# Weighing swaps in a minibinder against a bacterial protein

The target is a bacterial pyridoxamine 5'-phosphate oxidase N-terminal domain-containing protein.

Target sequence: MKDIRELKARLATLFAEQYFAVLATRSTDRIHTTLVAFAAADDLKTLFVCTPRATRKYSNLKLNPSVSLLVHNSANMATDIRQAMAVTISGDAAEVPENRLEGARRVYLGKQPHMSDFVRSPNTAIIEVAVRRYDVVAHFQDVTILEIREDRIVAP

Starting binder sequence: GKSPEERAKEKRKAKMPELASALKDVLKNSFSPAELSNLFARGLPPSVLFKKILEIAKERGNLHPAFKNFDVDAWTQGENLRIILTAVSMLD

Predicted complex (target, then binder):
Amino acid sequence: MKDIRELKARLATLFAEQYFAVLATRSTDRIHTTLVAFAAADDLKTLFVCTPRATRKYSNLKLNPSVSLLVHNSANMATDIRQAMAVTISGDAAEVPENRLEGARRVYLGKQPHMSDFVRSPNTAIIEVAVRRYDVVAHFQDVTILEIREDRIVAP
Amino acid sequence: GKSPEERAKEKRKAKMPELASALKDVLKNSFSPAELSNLFARGLPPSVLFKKILEIAKERGNLHPAFKNFDVDAWTQGENLRIILTAVSMLD
Repeated sequence: MKDIRELKARLATLFAEQYFAVLATRSTDRIHTTLVAFAAADDLKTLFVCTPRATRKYSNLKLNPSVSLLVHNSANMATDIRQAMAVTISGDAAEVPENRLEGARRVYLGKQPHMSDFVRSPNTAIIEVAVRRYDVVAHFQDVTILEIREDRIVAP
Repeated sequence: GKSPEERAKEKRKAKMPELASALKDVLKNSFSPAELSNLFARGLPPSVLFKKILEIAKERGNLHPAFKNFDVDAWTQGENLRIILTAVSMLD
């Protein structure tokens, strides 16, 4: 699949239908994976995750901002294997600074509308992941790469 | 005054933080991240997903006391989803 517009549309659909991602973060010497609720910005350049500050994923991303996320719909649904899609998202995580915080909340709550009290708690960090690259696996082993270069999404 | 439905909704809302924390413990103690990822990617309705989580936890001997007599169907789909999303967001 080489049409960037079609691939962006498929990514947008996947991210609208899936509430959760596997997030991989790293300490100095260990990788930690956990499930997170996420929201993607409409331009596909940023994902948002909210987490309590008193978590290992928060401590890890503060130490090492390089993260990976996995979003997929490859549930054990025998009749729709052709629609199976898995996306690895590589990017750099940072806590959203105060001057962008309300915009980030708006995007996150647009996807996760039931989460207002959690998101607004002072114990909760809003994390933006600046996406560097999407590795998209769809259909039986079709692999496509999208990169974000100079604020543009490109197929290398 | 408040209707009986509004009072019931307020009582359910007041219980949600406790239920989300209890569910977070169920998810943490009963499931690997891979199992959770696969289960949650199935697109199950929130009530069905909630029931499956509790059923598996019970089978594994890890059912939190808060869920011993919990009736998932007494809650709306949106309320079930909120409890699940909050629990997942609290996972470590």

Every structure and binding outcome here comes from computation, with nothing measured in a laboratory.

## Step 1: N38M

Problem: N38, on the binder's helix 2, only grazes target H72. What happens to predicted binding in the N38M variant?

Solution: It likely stays put, and the starting design remains the running best. M38 lies against target S74, A75 and N76, but this mostly polar stretch seems to offer little reward for a hydrophobic side chain.

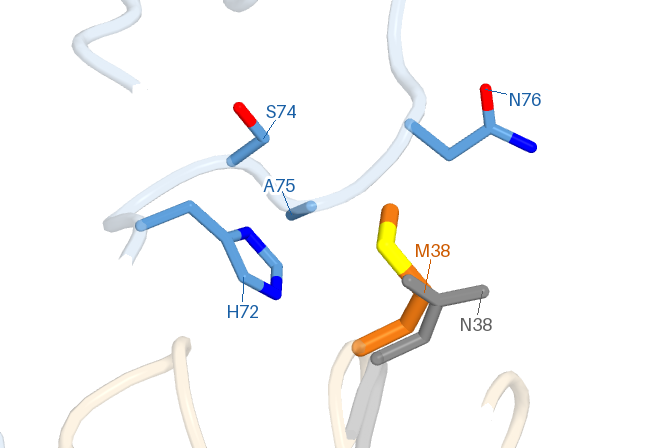
N38M is shown with the old side chain in gray, the new one in orange, and target H72, S74, A75 and N76 in blue. Only one of the repeated predictions is pictured each time, with dashes for its possible hydrogen bonds; the text goes by what most predictions agree on, which may be fewer bonds.

## Step 2: S37Y

Problem: Binder S37, on helix 2, hydrogen-bonds to H72 on a target strand. For binding to the target, is the S37Y variant an upgrade or a downgrade?

Solution: A predicted downgrade, so serine stays. Y37 reaches target F20, A21, V22, L35, V71 and H72 and hydrogen-bonds to the H72 backbone. Elsewhere, binder K13 and R82 gain contacts with target D117, while binder A41 leaves H72. The bulky ring may be forcing the binder to sit differently.

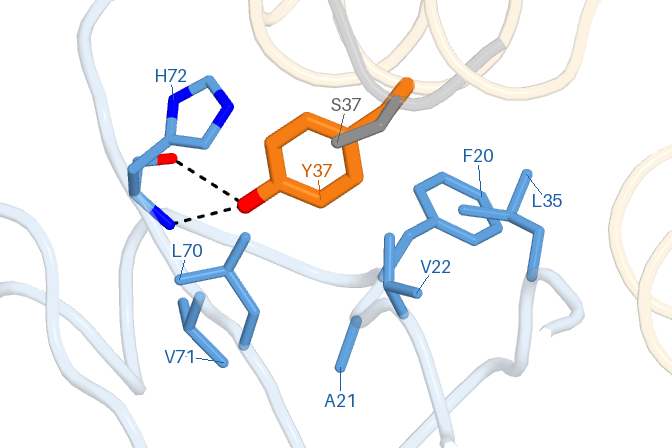
S37Y is shown among target F20, V22, L35 and H72.

## Step 3: L85A

Problem: L85, on the binder's helix 4, rests against target F20 and M115. Would L85A tighten or loosen the grip on the target?

Solution: Tighten it greatly, by prediction, making this the running best. A85 touches the same residues, although binder D92 stops packing against target R56. Leucine was probably too large for the space, and alanine, which suits a helix well, may let the surfaces settle together.

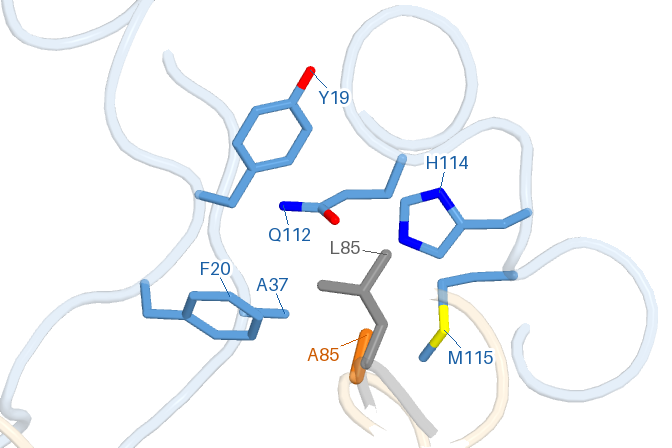
L85A is shown with target Y19, F20, H114 and M115.

## Step 4: K13R/P33V

Problem: Binder K13, on helix 1, hardly reaches target D117, and binder P33, on helix 2, just brushes target T33. What happens to binding in the K13R/P33V variant?

Solution: It likely goes up, and both swaps join the running best. R13 forms a salt bridge with D117, and V33 meets the hydrophobic strand residues V22 and L35 of the target. Binder L36 and T86 also pick up target L35 and F118, respectively. Charge pairing or added burial could explain the gain, but the swaps arrive together, so neither can claim it alone.

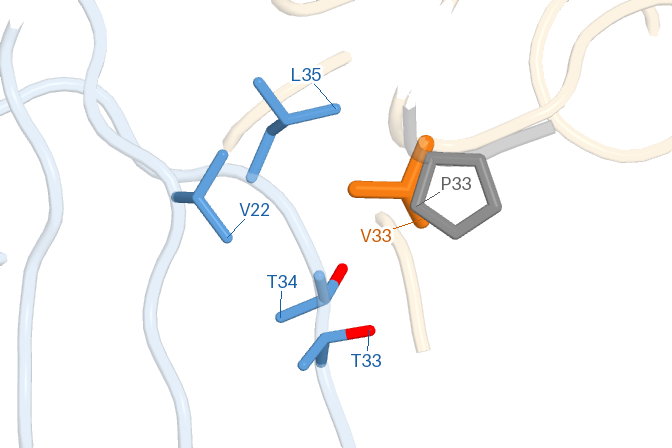
P33V is shown beside target V22, T33, T34 and L35.

## Step 5: S37Y

Problem: With V33 now a helical turn away, binder S37 still hydrogen-bonds to target H72. In this setting, is S37Y an upgrade or a downgrade?

Solution: Again a computed downgrade, and the swap is dropped. Y37 contacts target V22, L70 and H72, and its backbone hydrogen-bonds to H72, but binder L36 loses target L35. A setback in both backgrounds suggests that tyrosine itself fits this site poorly.

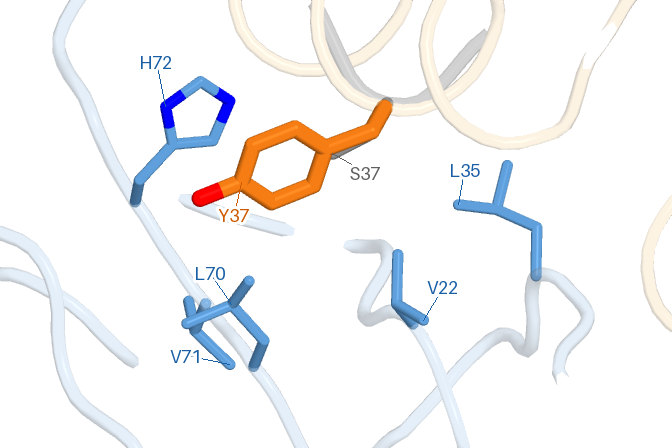
S37Y is shown near target V22, L35, L70 and H72.

## Step 6: V33I

Problem: Binder V33 sits against target V22 and L35. Would V33I, which adds a carbon, tighten or loosen the grip?

Solution: Neither, likely, so valine stays. I33 keeps those partners and adds target T34, while binder I84 meets target F20. Either branched side chain appears to cover this patch adequately.

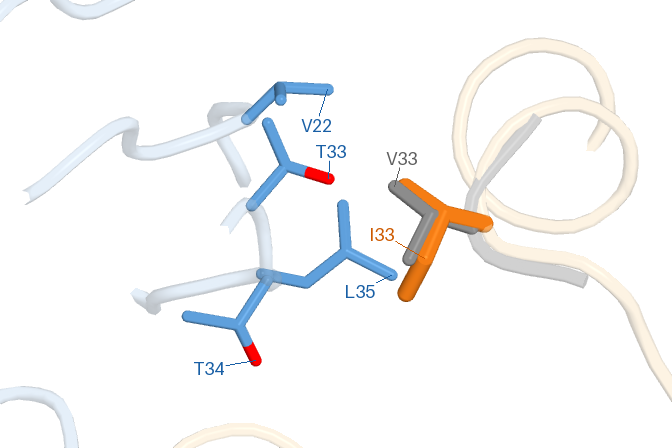
V33I is shown with target V22, T33, T34 and L35.

## Step 7: G78Y

Problem: G78, on the binder's helix 4, makes only glancing contact with target H114. What happens to binding in the G78Y variant?

Solution: It likely goes up, and Y78 enters the running best. The tyrosine lies against target loop residues P113 and H114 and hydrogen-bonds to their backbone. These contacts may help, but so may simply replacing glycine, whose flexibility tends to destabilize a helix.

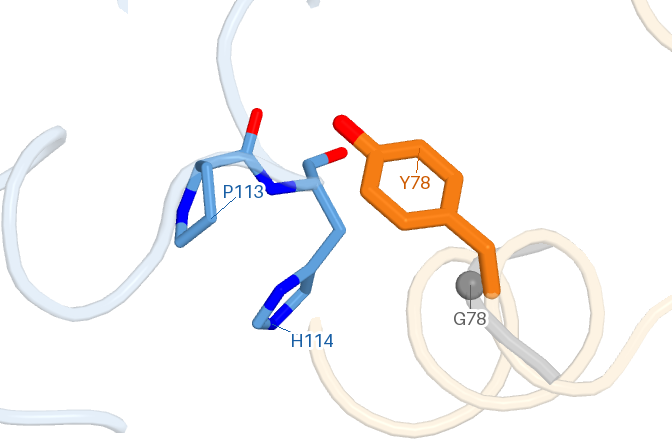
G78Y is shown next to target P113 and H114.

## Step 8: F40M

Problem: Binder F40, on helix 2, presses against target F20 and L35. For binding, is the F40M variant an upgrade or a downgrade?

Solution: Neither; the prediction is a sideways move, and F40 is retained. M40 holds on to F20 but lets go of L35. An aromatic ring seems unnecessary when another hydrophobic group can cover F20.

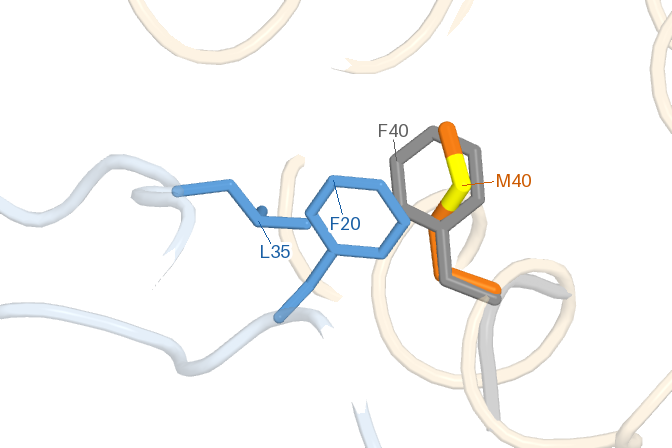
F40M is shown facing target F20 and L35.

## Step 9: S37L

Problem: Binder S37 offers target H72 a hydrogen bond from its small hydroxyl group. Would S37L tighten or loosen the grip?

Solution: Loosen it, in the model, so the running best keeps serine. L37 contacts target V22, L35, L70 and H72, but the hydrogen bond disappears, as does the packing of binder L36 against target L35 and binder D92 against target R56. Leucine and tyrosine both add bulk and remove serine's own bond, and either change could be the cost.

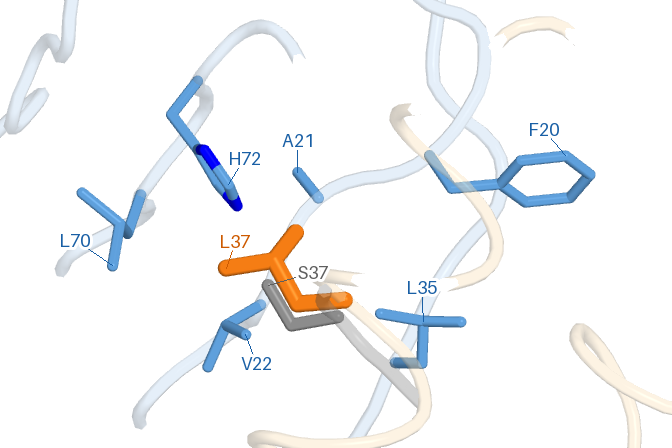
S37L is shown among target V22, L35, L70 and H72.

## Step 10: F40L/R42S

Problem: On helix 2, binder F40 touches target F20 and L35, while binder R42 leans on target N76 and hydrogen-bonds to it through its own backbone. What happens to binding with F40L/R42S?

Solution: It likely stays put, and neither swap is kept. L40 preserves the hydrophobic contacts, whereas S42 only skims target A75 and N76. Unless the effects cancel, leucine can stand in at 40 and the arginine contributes little.

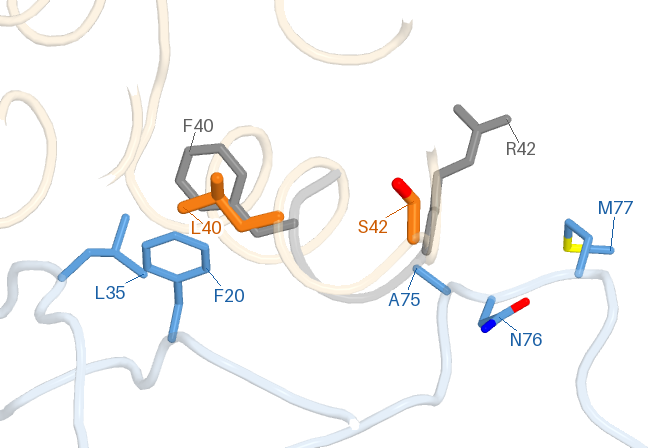
F40L/R42S is shown with target F20, L35, A75 and N76.

## Step 11: V88E

Problem: Binder V88, on helix 4, contacts target F20, L35 and V36. Is the V88E variant an upgrade or a downgrade for binding?

Solution: A large predicted downgrade, so valine stays. The variant cannot be placed reliably on the target, leaving no new contacts to interpret. Burying a negative charge among these hydrophobic residues would probably strip it of water without supplying a partner.

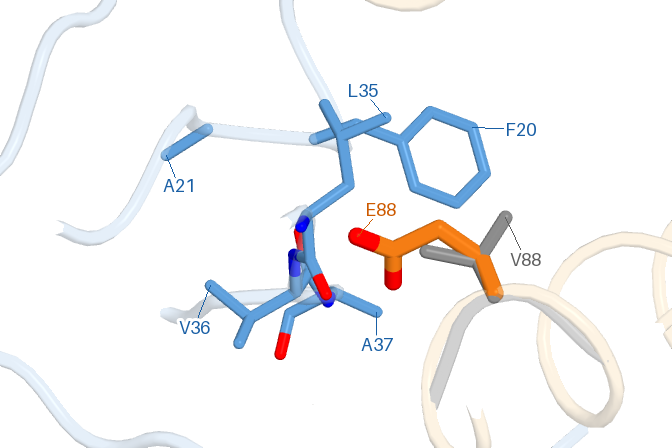
The V88E variant is laid onto the earlier design's pose, beside target F20, L35 and V36.

## Step 12: Y78I

Problem: Binder Y78 rests on target P113 and H114 and hydrogen-bonds to their backbone. Would Y78I tighten or loosen the grip?

Solution: Neither, likely, and Y78 remains. I78 gives up the hydrogen bonds and scarcely reaches H114. Losing these contacts at so little cost suggests that they are not the main reason tyrosine outperforms glycine.

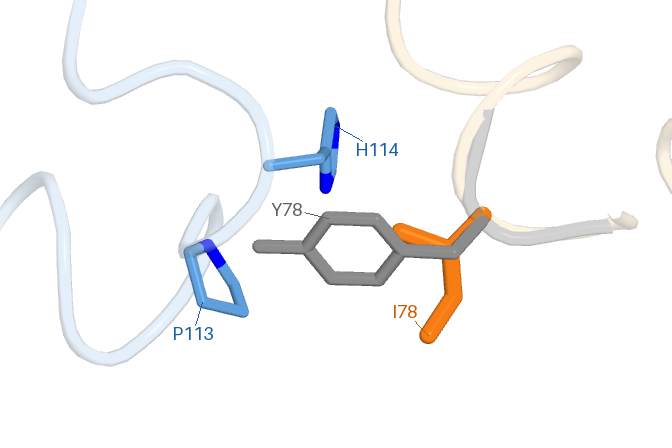
Y78I is shown beside target P113 and H114.

## Step 13: Y78D

Problem: Y78D trades the same binder ring, which lies along target P113 and H114, for a short, charged side chain. What happens to binding?

Solution: It likely holds steady, leaving the running best unchanged. D78 merely grazes H114. Aromatic, aliphatic and acidic residues all fare similarly, which points to the removal of glycine as the useful change, perhaps because it restrains the backbone.

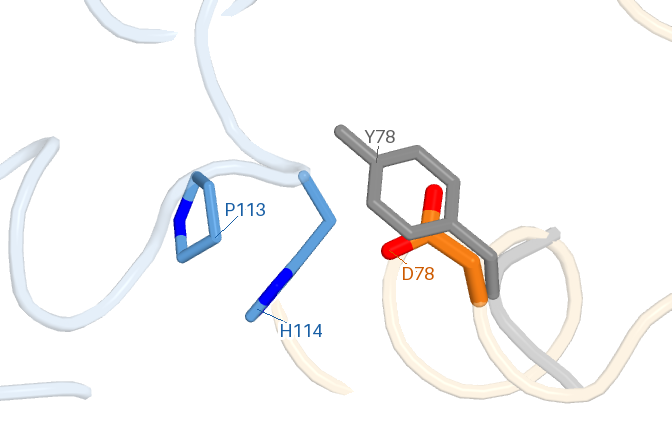
Y78D is shown with target P113 and H114.

## Step 14: A85E

Problem: Binder A85 sits against target F20 and M115. For binding, is the A85E variant an upgrade or a downgrade?

Solution: A modelled downgrade, so alanine is kept. E85 retains those partners and adds packing and a hydrogen bond with target H114, but binder T86 loses M115. Like leucine, glutamate probably crowds this spot, and it also brings charge to a hydrophobic surface.

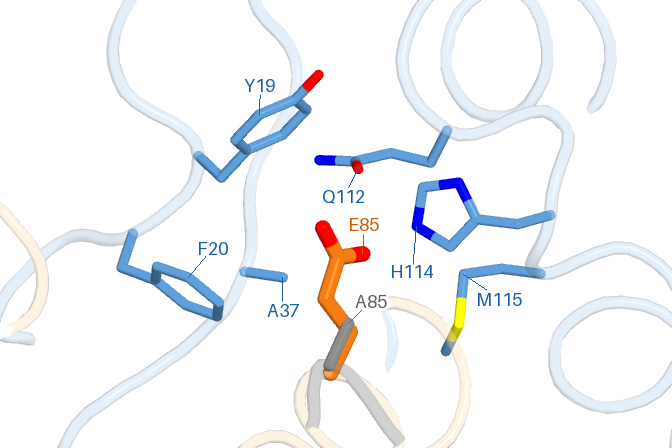
A85E is shown near target F20, H114 and M115.

## Step 15: A41S

Problem: Binder A41, on helix 2, touches target H72 and N73, and its backbone hydrogen-bonds to target Q18. Would A41S tighten or loosen the grip?

Solution: Neither, likely, and A41 stays. S41 keeps Q18 and H72 and trades the N73 contact for a hydrogen bond to the backbone of target S74, while binder L36 slips off target L35. The gains and losses may roughly balance.

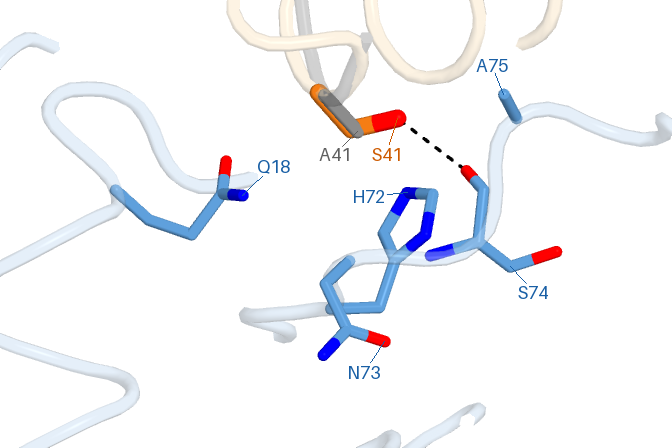
A41S is shown with target Q18, H72, N73 and S74.

## Step 16: R13V/L81M

Problem: Binder R13 forms a salt bridge with target D117, and binder L81, on helix 4, contacts target H114. What happens to binding in the R13V/L81M variant?

Solution: It likely stays put, so the pair is set aside. V13 has no lasting contact with the target, while M81 spreads across target Y19, F20 and H114. Either the salt bridge matters little or the methionine makes up for its loss.

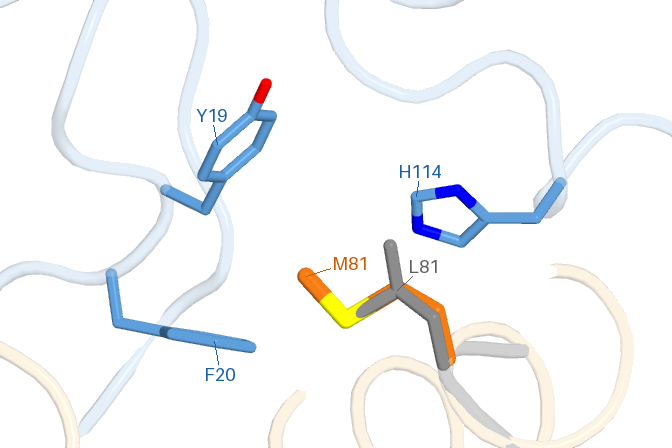
L81M is shown against target Y19, F20 and H114.

## Step 17: R13K/R42E

Problem: Binder R13 pairs with target D117, while binder R42 meets target N76 through packing and a backbone hydrogen bond. Is R13K/R42E an upgrade or a downgrade?

Solution: Neither; a sideways move is predicted, and both arginines remain. K13 preserves the salt bridge, and E42 shifts to target A75. Lysine seems to supply the same charge pairing, and position 42 again looks tolerant, though it is not changed in isolation.

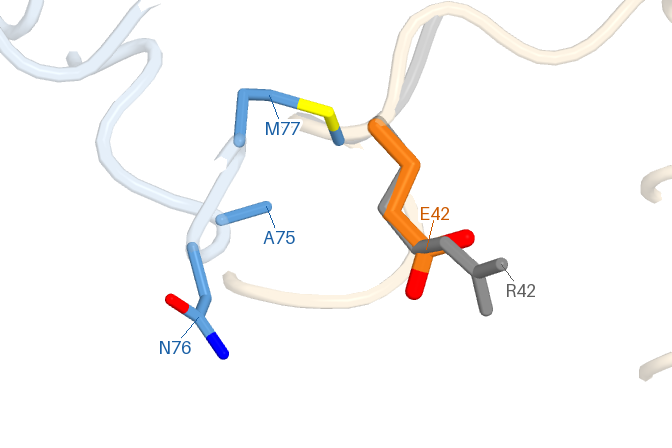
R42E is shown alongside target A75, N76 and M77.

## Step 18: L91P

Problem: L91, in the binder's C-terminal loop, hydrogen-bonds through its backbone to target K57. Would L91P tighten or loosen the grip?

Solution: Loosen it, by prediction, so leucine stays. P91 meets target P52 and T55, but the backbone bonds from binder positions 89 and 91 to K57 vanish. Binder T86 and V88 also lose target M115 and V36, respectively. Proline's rigid ring probably redirects the tail and disturbs the end of helix 4.

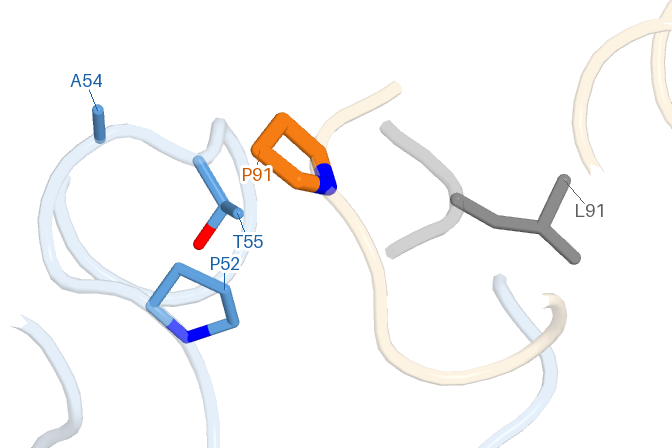
L91P is shown with the old binder laid onto the new pose, near target P52, A54 and T55.

## The best design: K13R/P33V/G78Y/L85A

The running best from step 7 is the best overall, with predicted binding far better than that of the starting design.

Final binder sequence: GKSPEERAKEKRRAKMPELASALKDVLKNSFSVAELSNLFARGLPPSVLFKKILEIAKERGNLHPAFKNFDVDAWTQYENLRIIATAVSMLD

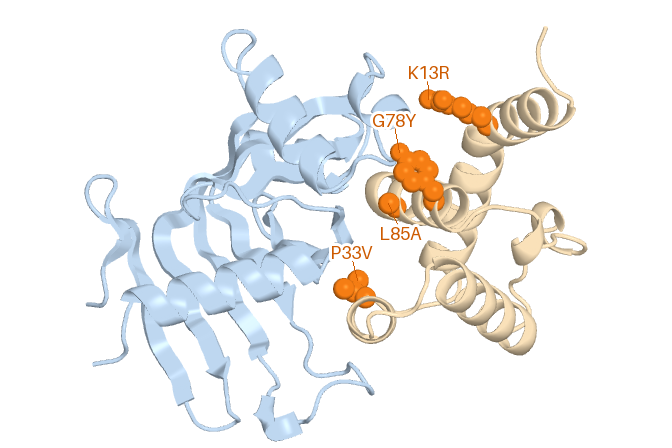
The whole complex is shown with the target in pale blue, the binder in pale orange, and the K13R/P33V/G78Y/L85A side chains as orange spheres.

## What this target wants from a binder

The predictions favor a closely fitted hydrophobic face, formed by binder helices 2 and 4, over target F20, V22, L35, V36 and M115. On the binder, that means a small alanine at 85, a nonpolar residue such as valine at 88, and a hydrophobic side chain at 40, where the exact shape seems less important. Valine and isoleucine serve about equally at 33.

Around this face, the predictions favor serine at 37 for its fit with target H72, and a tail whose backbone can reach target K57. Position 78 appears mainly to need something other than glycine. Arginine or lysine at 13 can pair with target D117, although the value of that bridge is uncertain. Positions 38, 41 and 42 tolerate the swaps tried.

The changes to avoid are bulk at 37 or 85, glutamate at 85 or 88, and proline at 91. Against this target, a side chain that fits the space tends to be predicted to do better than one that simply touches more residues.